Side-chain swaps in a nanobody against a Mycobacteriaceae porin

A loop glycine, with only its backbone to offer, marked the site where a 117-residue nanobody was modelled against a porin from Mycobacteriaceae. All structures and outcomes below were computed, and none was confirmed by experiment.

Target sequence, possibly one domain of the porin: MGLPNATHQASATAVKNIGAYISLHTDAGSTQITGSDEAAGITRKQTTWNAGAWNSGLGRFVYTGSEVNIPVAAGTIKGGGIWSAVSSGTFAGSDRFAGGDVIVAGTNGSIDVTPTVMG

Starting nanobody: QVQLVESGGGLVQSGDSLRLSCTASGRTFSDFNMGWYRQAPGKRRELVADISSDGRTVYADSVKGRFTISRDNTKDTVYLQMNSLKPEDTAVYYCNALDHETMEHYWGKGTQVTVSS

Residues were numbered sequentially along each chain, not by an antibody scheme. The glycine, target Gly52, hydrogen-bonded to Asn33 in the binder's CDR1. CDR2 gathered around target Asn50 and Ala51, CDR3 followed the stretch from target Ala53 to Gly57, and framework Arg44 formed salt bridges with target Glu67 and Asp112. Each mutant was made from, and compared with, the best design so far, called the incumbent.

Mutant 1. The Leu98Gly variant was predicted to engage the target far less strongly than the starting design. In CDR3, Leu98 had only grazed target Asn50 and Thr64, yet the mutant could not be placed reliably. Such light contacts did not explain the loss; glycine may have loosened the base of the loop.

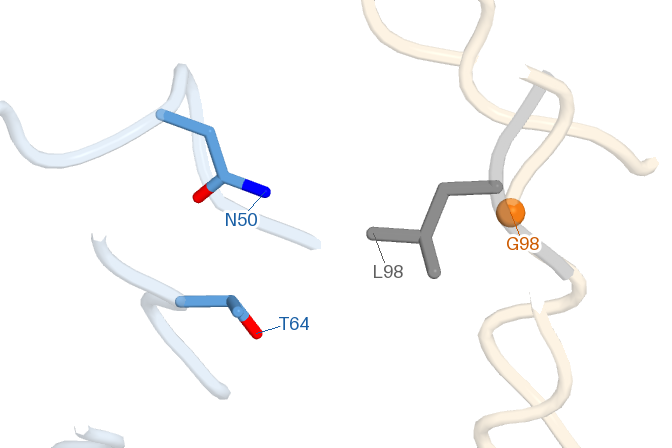
Leu98Gly beside target Asn50 and Thr64, with the old side chain gray, the new one orange and target residues blue. Here and below, any dashes link polar atoms that lie close in one sampled model; the text goes by what most predictions agree on, which may be fewer bonds.

Mutant 2. Ser52Asp/Glu101Arg performed far worse than the incumbent in the prediction. Ser52 in CDR2 had brushed target Ala51 and Gly52, while Glu101 in CDR3 had hydrogen-bonded to target Ser56 and the backbone of Ser56 and Gly57. No dependable pose remained. Arginine cannot accept hydrogen bonds as a carboxylate does, a plausible cause, though the swaps were not separated.

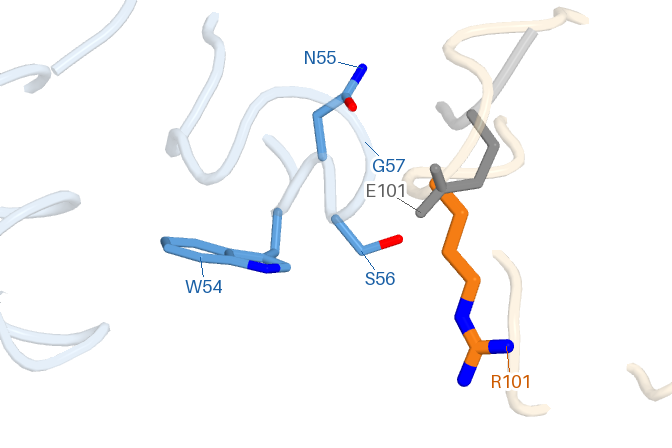
Glu101Arg with target Trp54, Asn55, Ser56 and Gly57.

Mutant 3. The Asn33Ser swap reduced predicted affinity. The binder's asparagine had bonded to the backbone of target Gly52, and with serine the placement became uncertain. Serine is also polar, but was perhaps too short to reach.

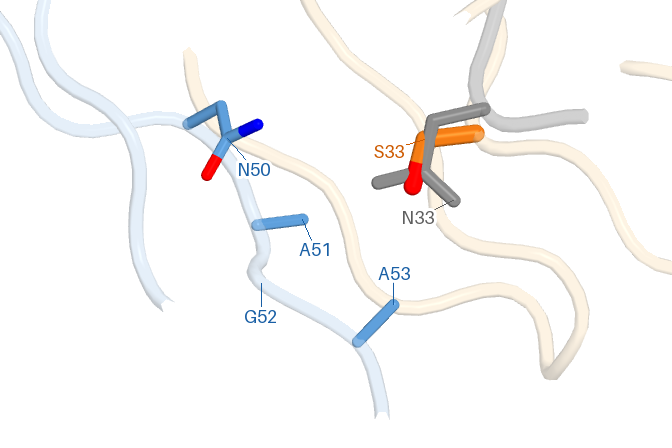
Asn33Ser with target Asn50 through Ala53.

Mutant 4. With Asn33Asp/Asp50Glu, the nanobody was expected to bind much less tightly. Binder Asn33 had bonded to target Gly52, and Asp50 in CDR2 had rested against target Asn50 while bonding to the Ala51 backbone. The mutant found no clear pose. A new acid and a lengthened one facing the same loop may have repelled each other or spoiled the bond geometry.

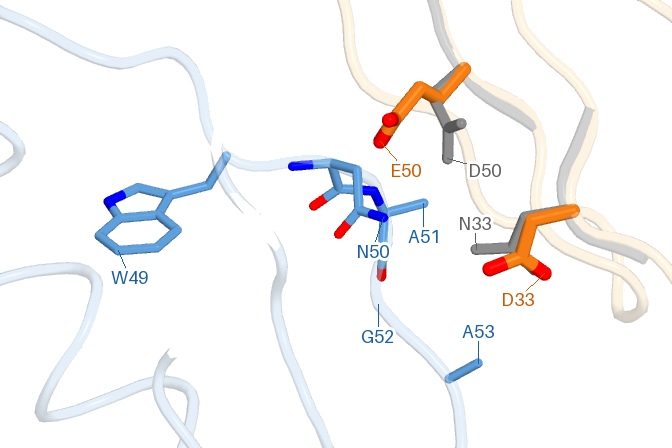
Asn33Asp/Asp50Glu laid onto the incumbent's pose, with target Trp49 through Ala53.

Mutant 5. With Asn33Leu installed, the design was modelled as a far inferior binder. The bond to target Gly52 gave way to no trustworthy arrangement. Leucine is about the size of asparagine but its side chain cannot hydrogen-bond, which suggested that filling the space was not enough.

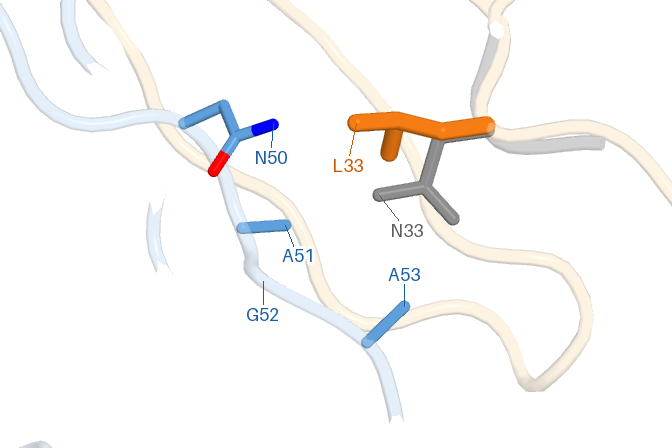
Asn33Leu laid onto the incumbent's pose, with target Asn50 through Ala53.

Mutant 6. The computed effect of Asp50Ile/Arg56Phe on binding was strongly negative. Both CDR2 residues had bonded to the backbone of target Ala51, and Arg56 had also leaned on target Phe61. The mutant had no settled position, possibly because hydrophobic side chains left that backbone without polar partners.

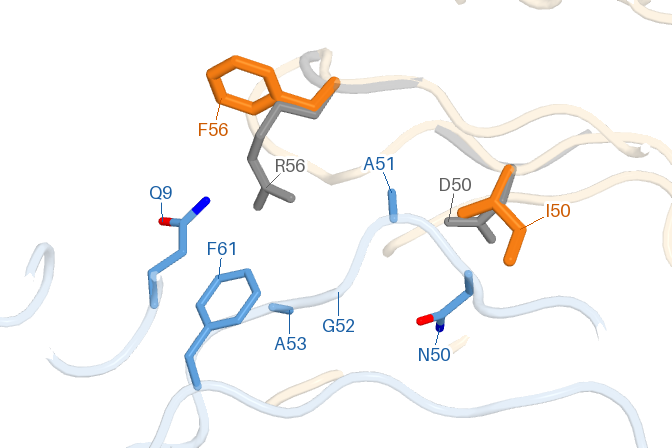
Asp50Ile/Arg56Phe overlaid on the incumbent's pose, near target Asn50, Ala51 and Phe61.

Mutant 7. The Arg56Leu/Val58Trp variant was predicted to engage the target much less strongly than the incumbent. Leucine removed the group that had bonded to target Ala51, while tryptophan added bulk where Val58 in CDR2 had fitted against target Asn50 and Ala51. Either swap could have accounted for the lack of a reliable pose.

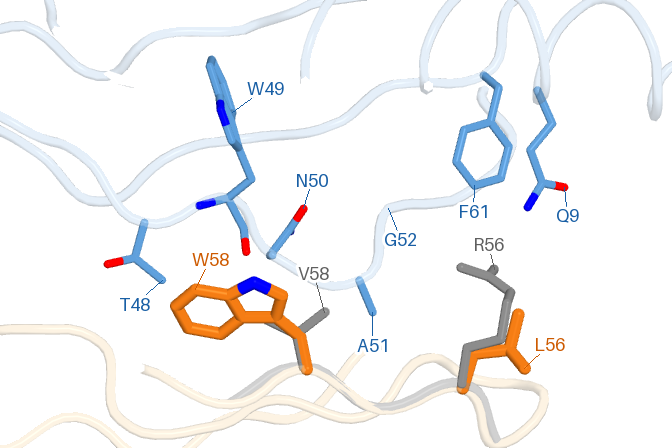
Arg56Leu/Val58Trp overlaid on the incumbent's pose, near target Asn50, Ala51 and Phe61.

Mutant 8. Ser52Pro fared far worse than the incumbent in the model. Binder Ser52 had made only glancing contact with target Ala51 and Gly52, too little to explain why the placement became uncertain. Proline restricts the backbone and may have distorted CDR2.

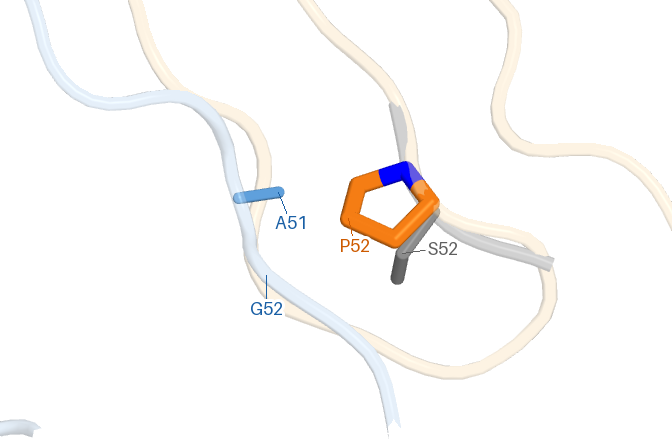
Ser52Pro laid onto the incumbent's pose, with target Ala51 and Gly52.

Mutant 9. Arg56Lys/Met103Trp sharply reduced predicted affinity. Lysine kept the charge but lost the guanidinium group that had bonded to target Ala51. Tryptophan put a large, rigid ring where Met103 in CDR3 had skimmed target Asn55, Val62 and Thr64. No convincing complex emerged, and the blame could not be divided.

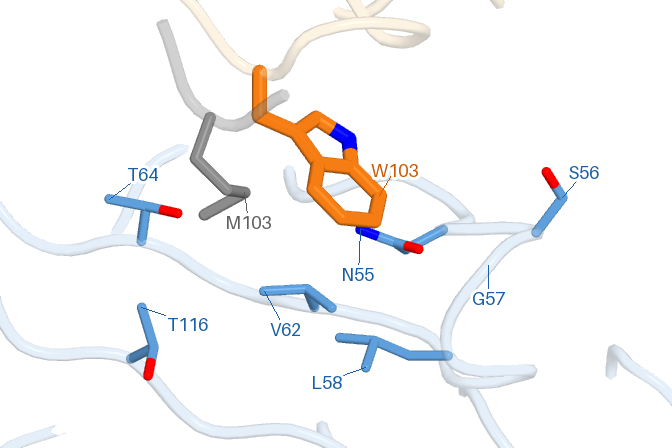
Met103Trp overlaid on the incumbent's pose, near target Asn55, Val62 and Thr64.

Mutant 10. With Arg56Asn, the nanobody was expected to bind less tightly. Its pose was uncertain, whereas arginine had reached both the backbone of target Ala51 and Phe61. Asparagine can donate hydrogen bonds too, but probably lacked the length.

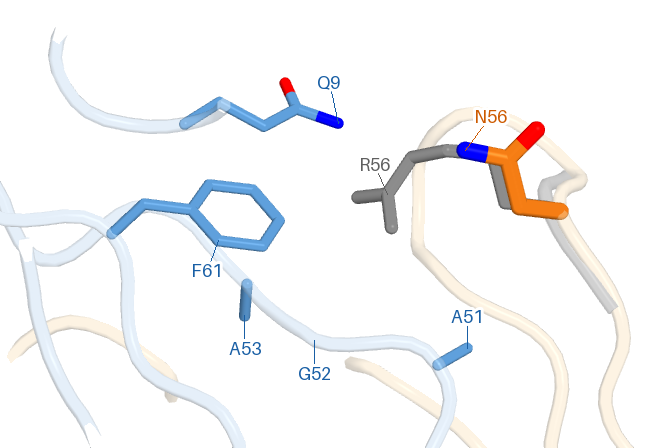
Arg56Asn near target Gln9, Ala51, Gly52 and Phe61.

Mutant 11. With Leu98Thr/His105Arg installed, the design was modelled as a superior binder and became the incumbent. Thr98 gave up leucine's faint contacts with target Asn50 and Thr64. Also in CDR3, Arg105 lightly touched target Thr64, Gly65 and Thr114, where histidine had made no lasting contact, and binder Asp50 gained packing against target Ala51. The pair may have seated the nanobody better on this polar surface, but neither swap could be credited alone. Both were carried forward.

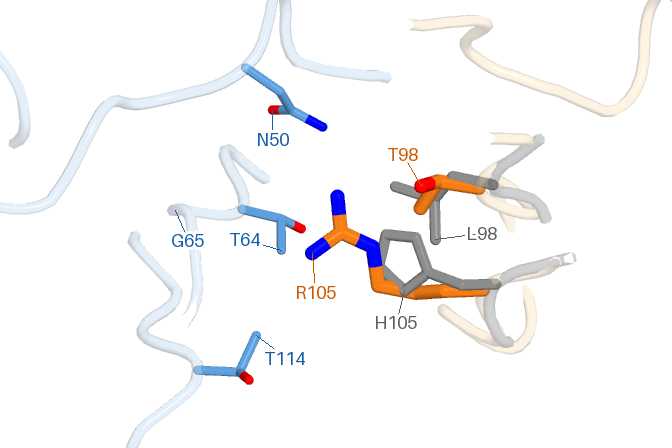
Leu98Thr/His105Arg with target Asn50, Thr64, Gly65 and Thr114.

Mutant 12. The computed effect of Ile51Tyr/Glu101Trp on binding was strongly negative relative to the new incumbent. Ile51 in CDR2 had scarcely met target Ala51, but Glu101 had nestled against target Asn55 and Ser56, with hydrogen bonds running from Asn55 to Gly57. Losing the carboxylate, or crowding by either ring, may have been why no firm pose remained.

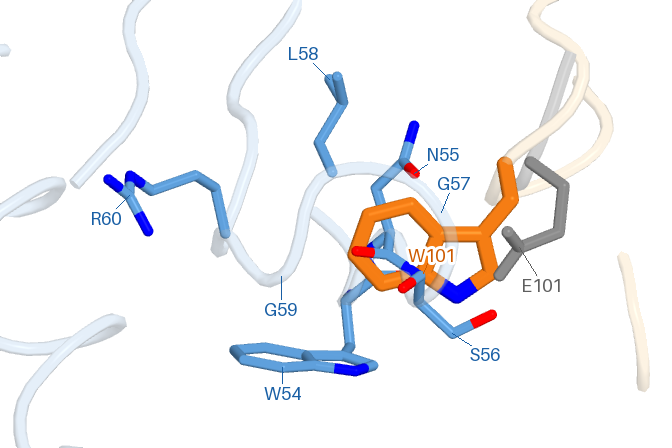
Glu101Trp laid onto the incumbent's pose, with target Trp54 through Arg60.

Mutant 13. The Asp50Leu swap greatly reduced predicted affinity. The binder's aspartate had lain against target Asn50 and Ala51 and bonded to the latter's backbone; the mutant could not be positioned with confidence. Since leucine has a similar shape, the missing polar group was the likely cause.

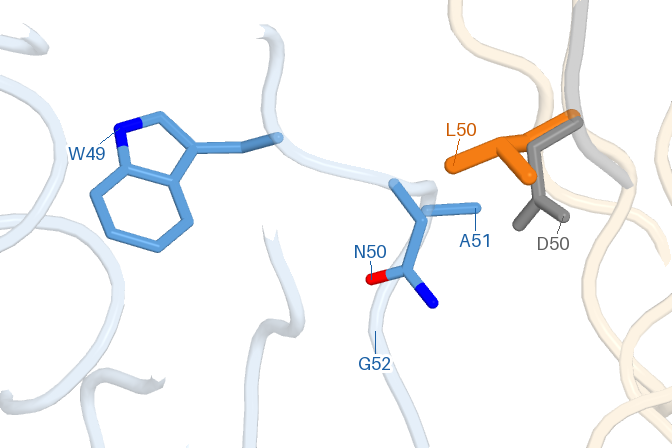
Asp50Leu overlaid on the incumbent's pose, with target Trp49 through Gly52.

Mutant 14. With Asp50Ile, the nanobody was expected to bind far less tightly. Isoleucine likewise could not supply the bond to target Ala51, and no clear pose formed. This swap, earlier paired with Arg56Phe, was therefore damaging by itself in this background.

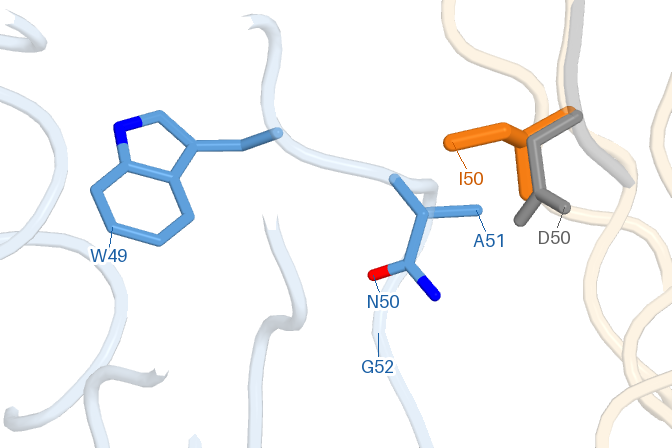
Asp50Ile overlaid on the incumbent's pose, with target Trp49 through Gly52.

Mutant 15. With Val58Tyr/Glu101Leu installed, the design was predicted to be a much poorer binder. Its placement was unresolved. Tyrosine may have been too large for valine's spot against target Asn50 and Ala51, and leucine could not reproduce glutamate's side-chain bonds to target Ser56 and Gly57.

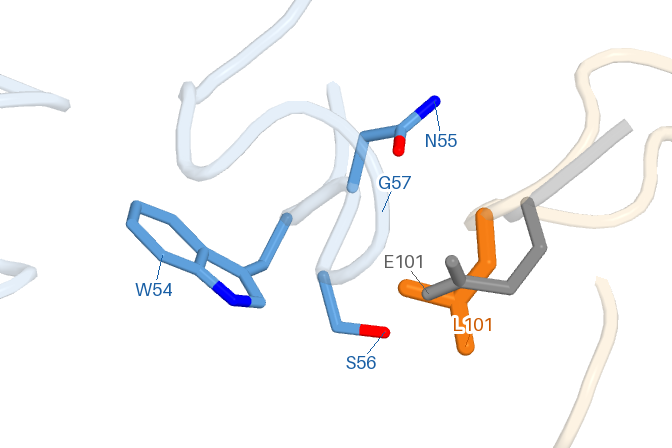
Glu101Leu laid onto the incumbent's pose, with target Trp54 through Gly57.

Mutant 16. The modelled effect of Asp50His/Glu101Leu on binding was heavily negative. The swaps removed the carboxylates that had held target Ala51, Ser56 and Gly57, leaving no credible pose. Every mutant that replaced binder Glu101 did badly, but each carried a second swap, so its importance remained an inference.

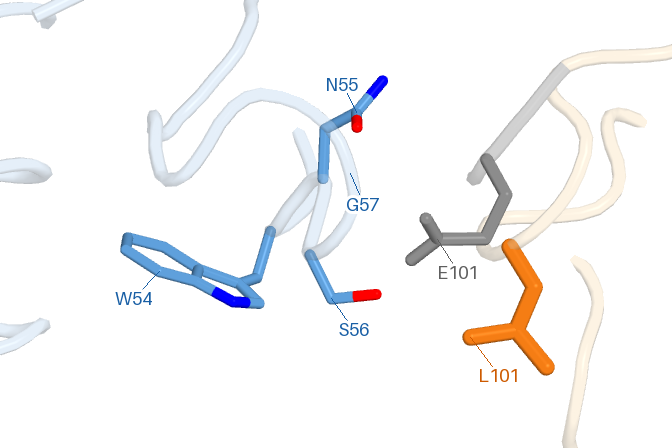
Glu101Leu overlaid on the incumbent's pose, with target Trp54 through Gly57.

Mutant 17. The Asn33Val variant was predicted to engage the target far less strongly than the incumbent. Valine's branched, nonpolar side chain offered no hydrogen bond to target Gly52, which probably explained its uncertain placement, as with leucine.

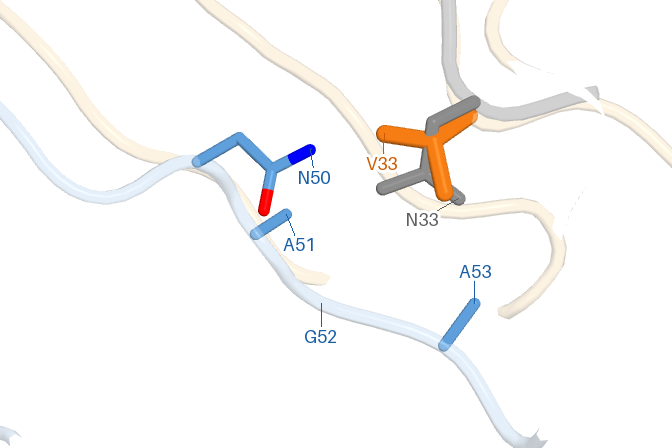
Asn33Val with target Asn50 through Ala53.

Mutant 18. Asn33Asp alone performed far worse than the incumbent in the prediction. No reliable pose preserved the bond to target Gly52. Aspartate keeps asparagine's shape but trades a donor group for a negative charge, so this position seemed to need a neutral donor of suitable reach.

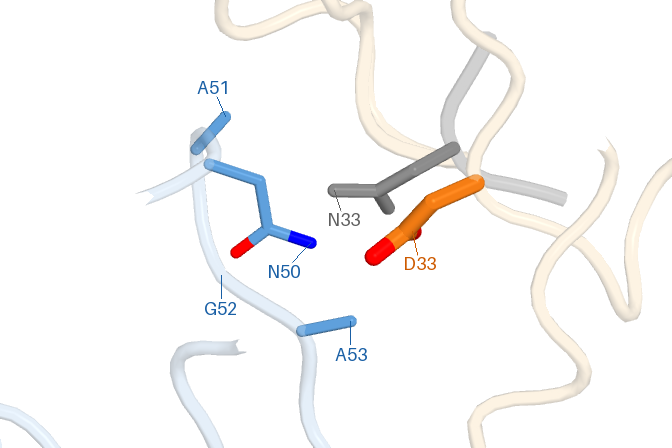
Asn33Asp with target Asn50 through Ala53.

Mutant 19. The His100Met swap enhanced predicted affinity and was kept. His100 in CDR3 had rested on target Ala53 and bonded through its own backbone to target Asn55. Methionine retained both interactions and also reached target Gly52, Val62 and Thor64, while binder Met103 settled against Thor64. A flexible, nonpolar chain probably fitted these small side chains better than a rigid, polar ring.

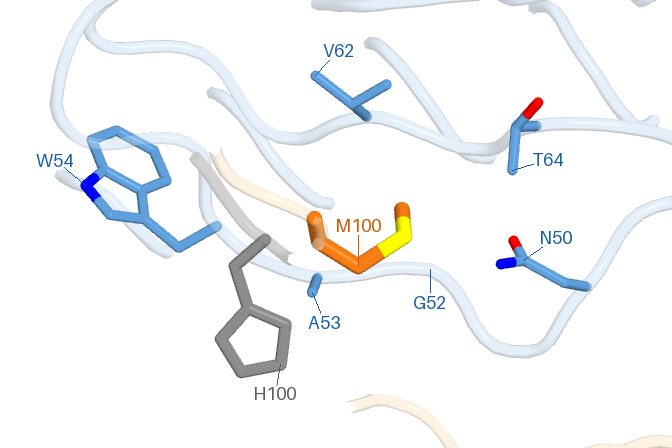
His100Met near target Gly52, Ala53, Val62 and Thor64.

The best design overall carried Leu98Thr/His100Met/His105Arg. It was predicted to bind far better than the starting nanobody, with moderate confidence in the modelled interface.

Final sequence: QVQLVESGGGLVQSGDSLRLSCTASGRTFSDFNMGWYRQAPGKRRELVADISSDGRTVYADSVKGRFTISRDNTKDTVYLQMNSLKPEDTAVYYCNATDMETMERYWGKGTQVTVSS

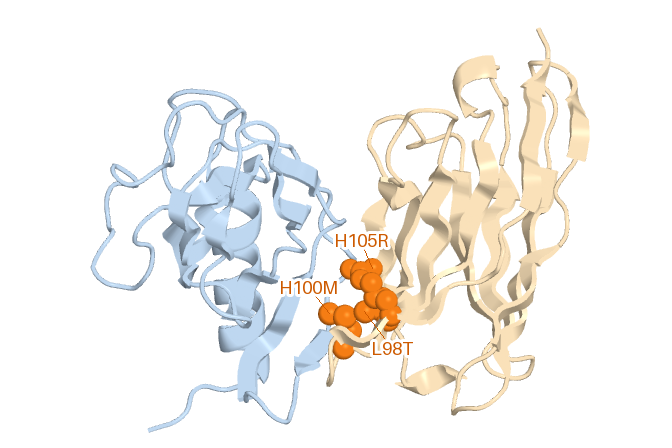
The whole final complex, with the target pale blue, the binder pale orange and side chains that differ from the start as orange spheres.

Overall, the predictions favored a binder that met the backbone of the target's loops with well-matched polar groups: the Asn33 amide for target Gly52, the Asp50 acid for target Ala51, the long Arg56 for both of these and, less certainly, the Glu101 acid for target Ser56 and Gly57. Binder Val58 supplied compact packing, and the Arg44 salt bridges persisted, though that position was never varied. The gains came in CDR3, from flexible Met100 joining Met103 on target Val62 and Thor64, and from Thr98 and Arg105 together. The predictions argued against shortened, acidic or nonpolar residues at binder position 33, hydrophobic ones at 50, proline at 52, a short side chain at 56 and glycine at 98. Large aromatics in CDR2 and CDR3 also looked best avoided, although they were tried only alongside other swaps.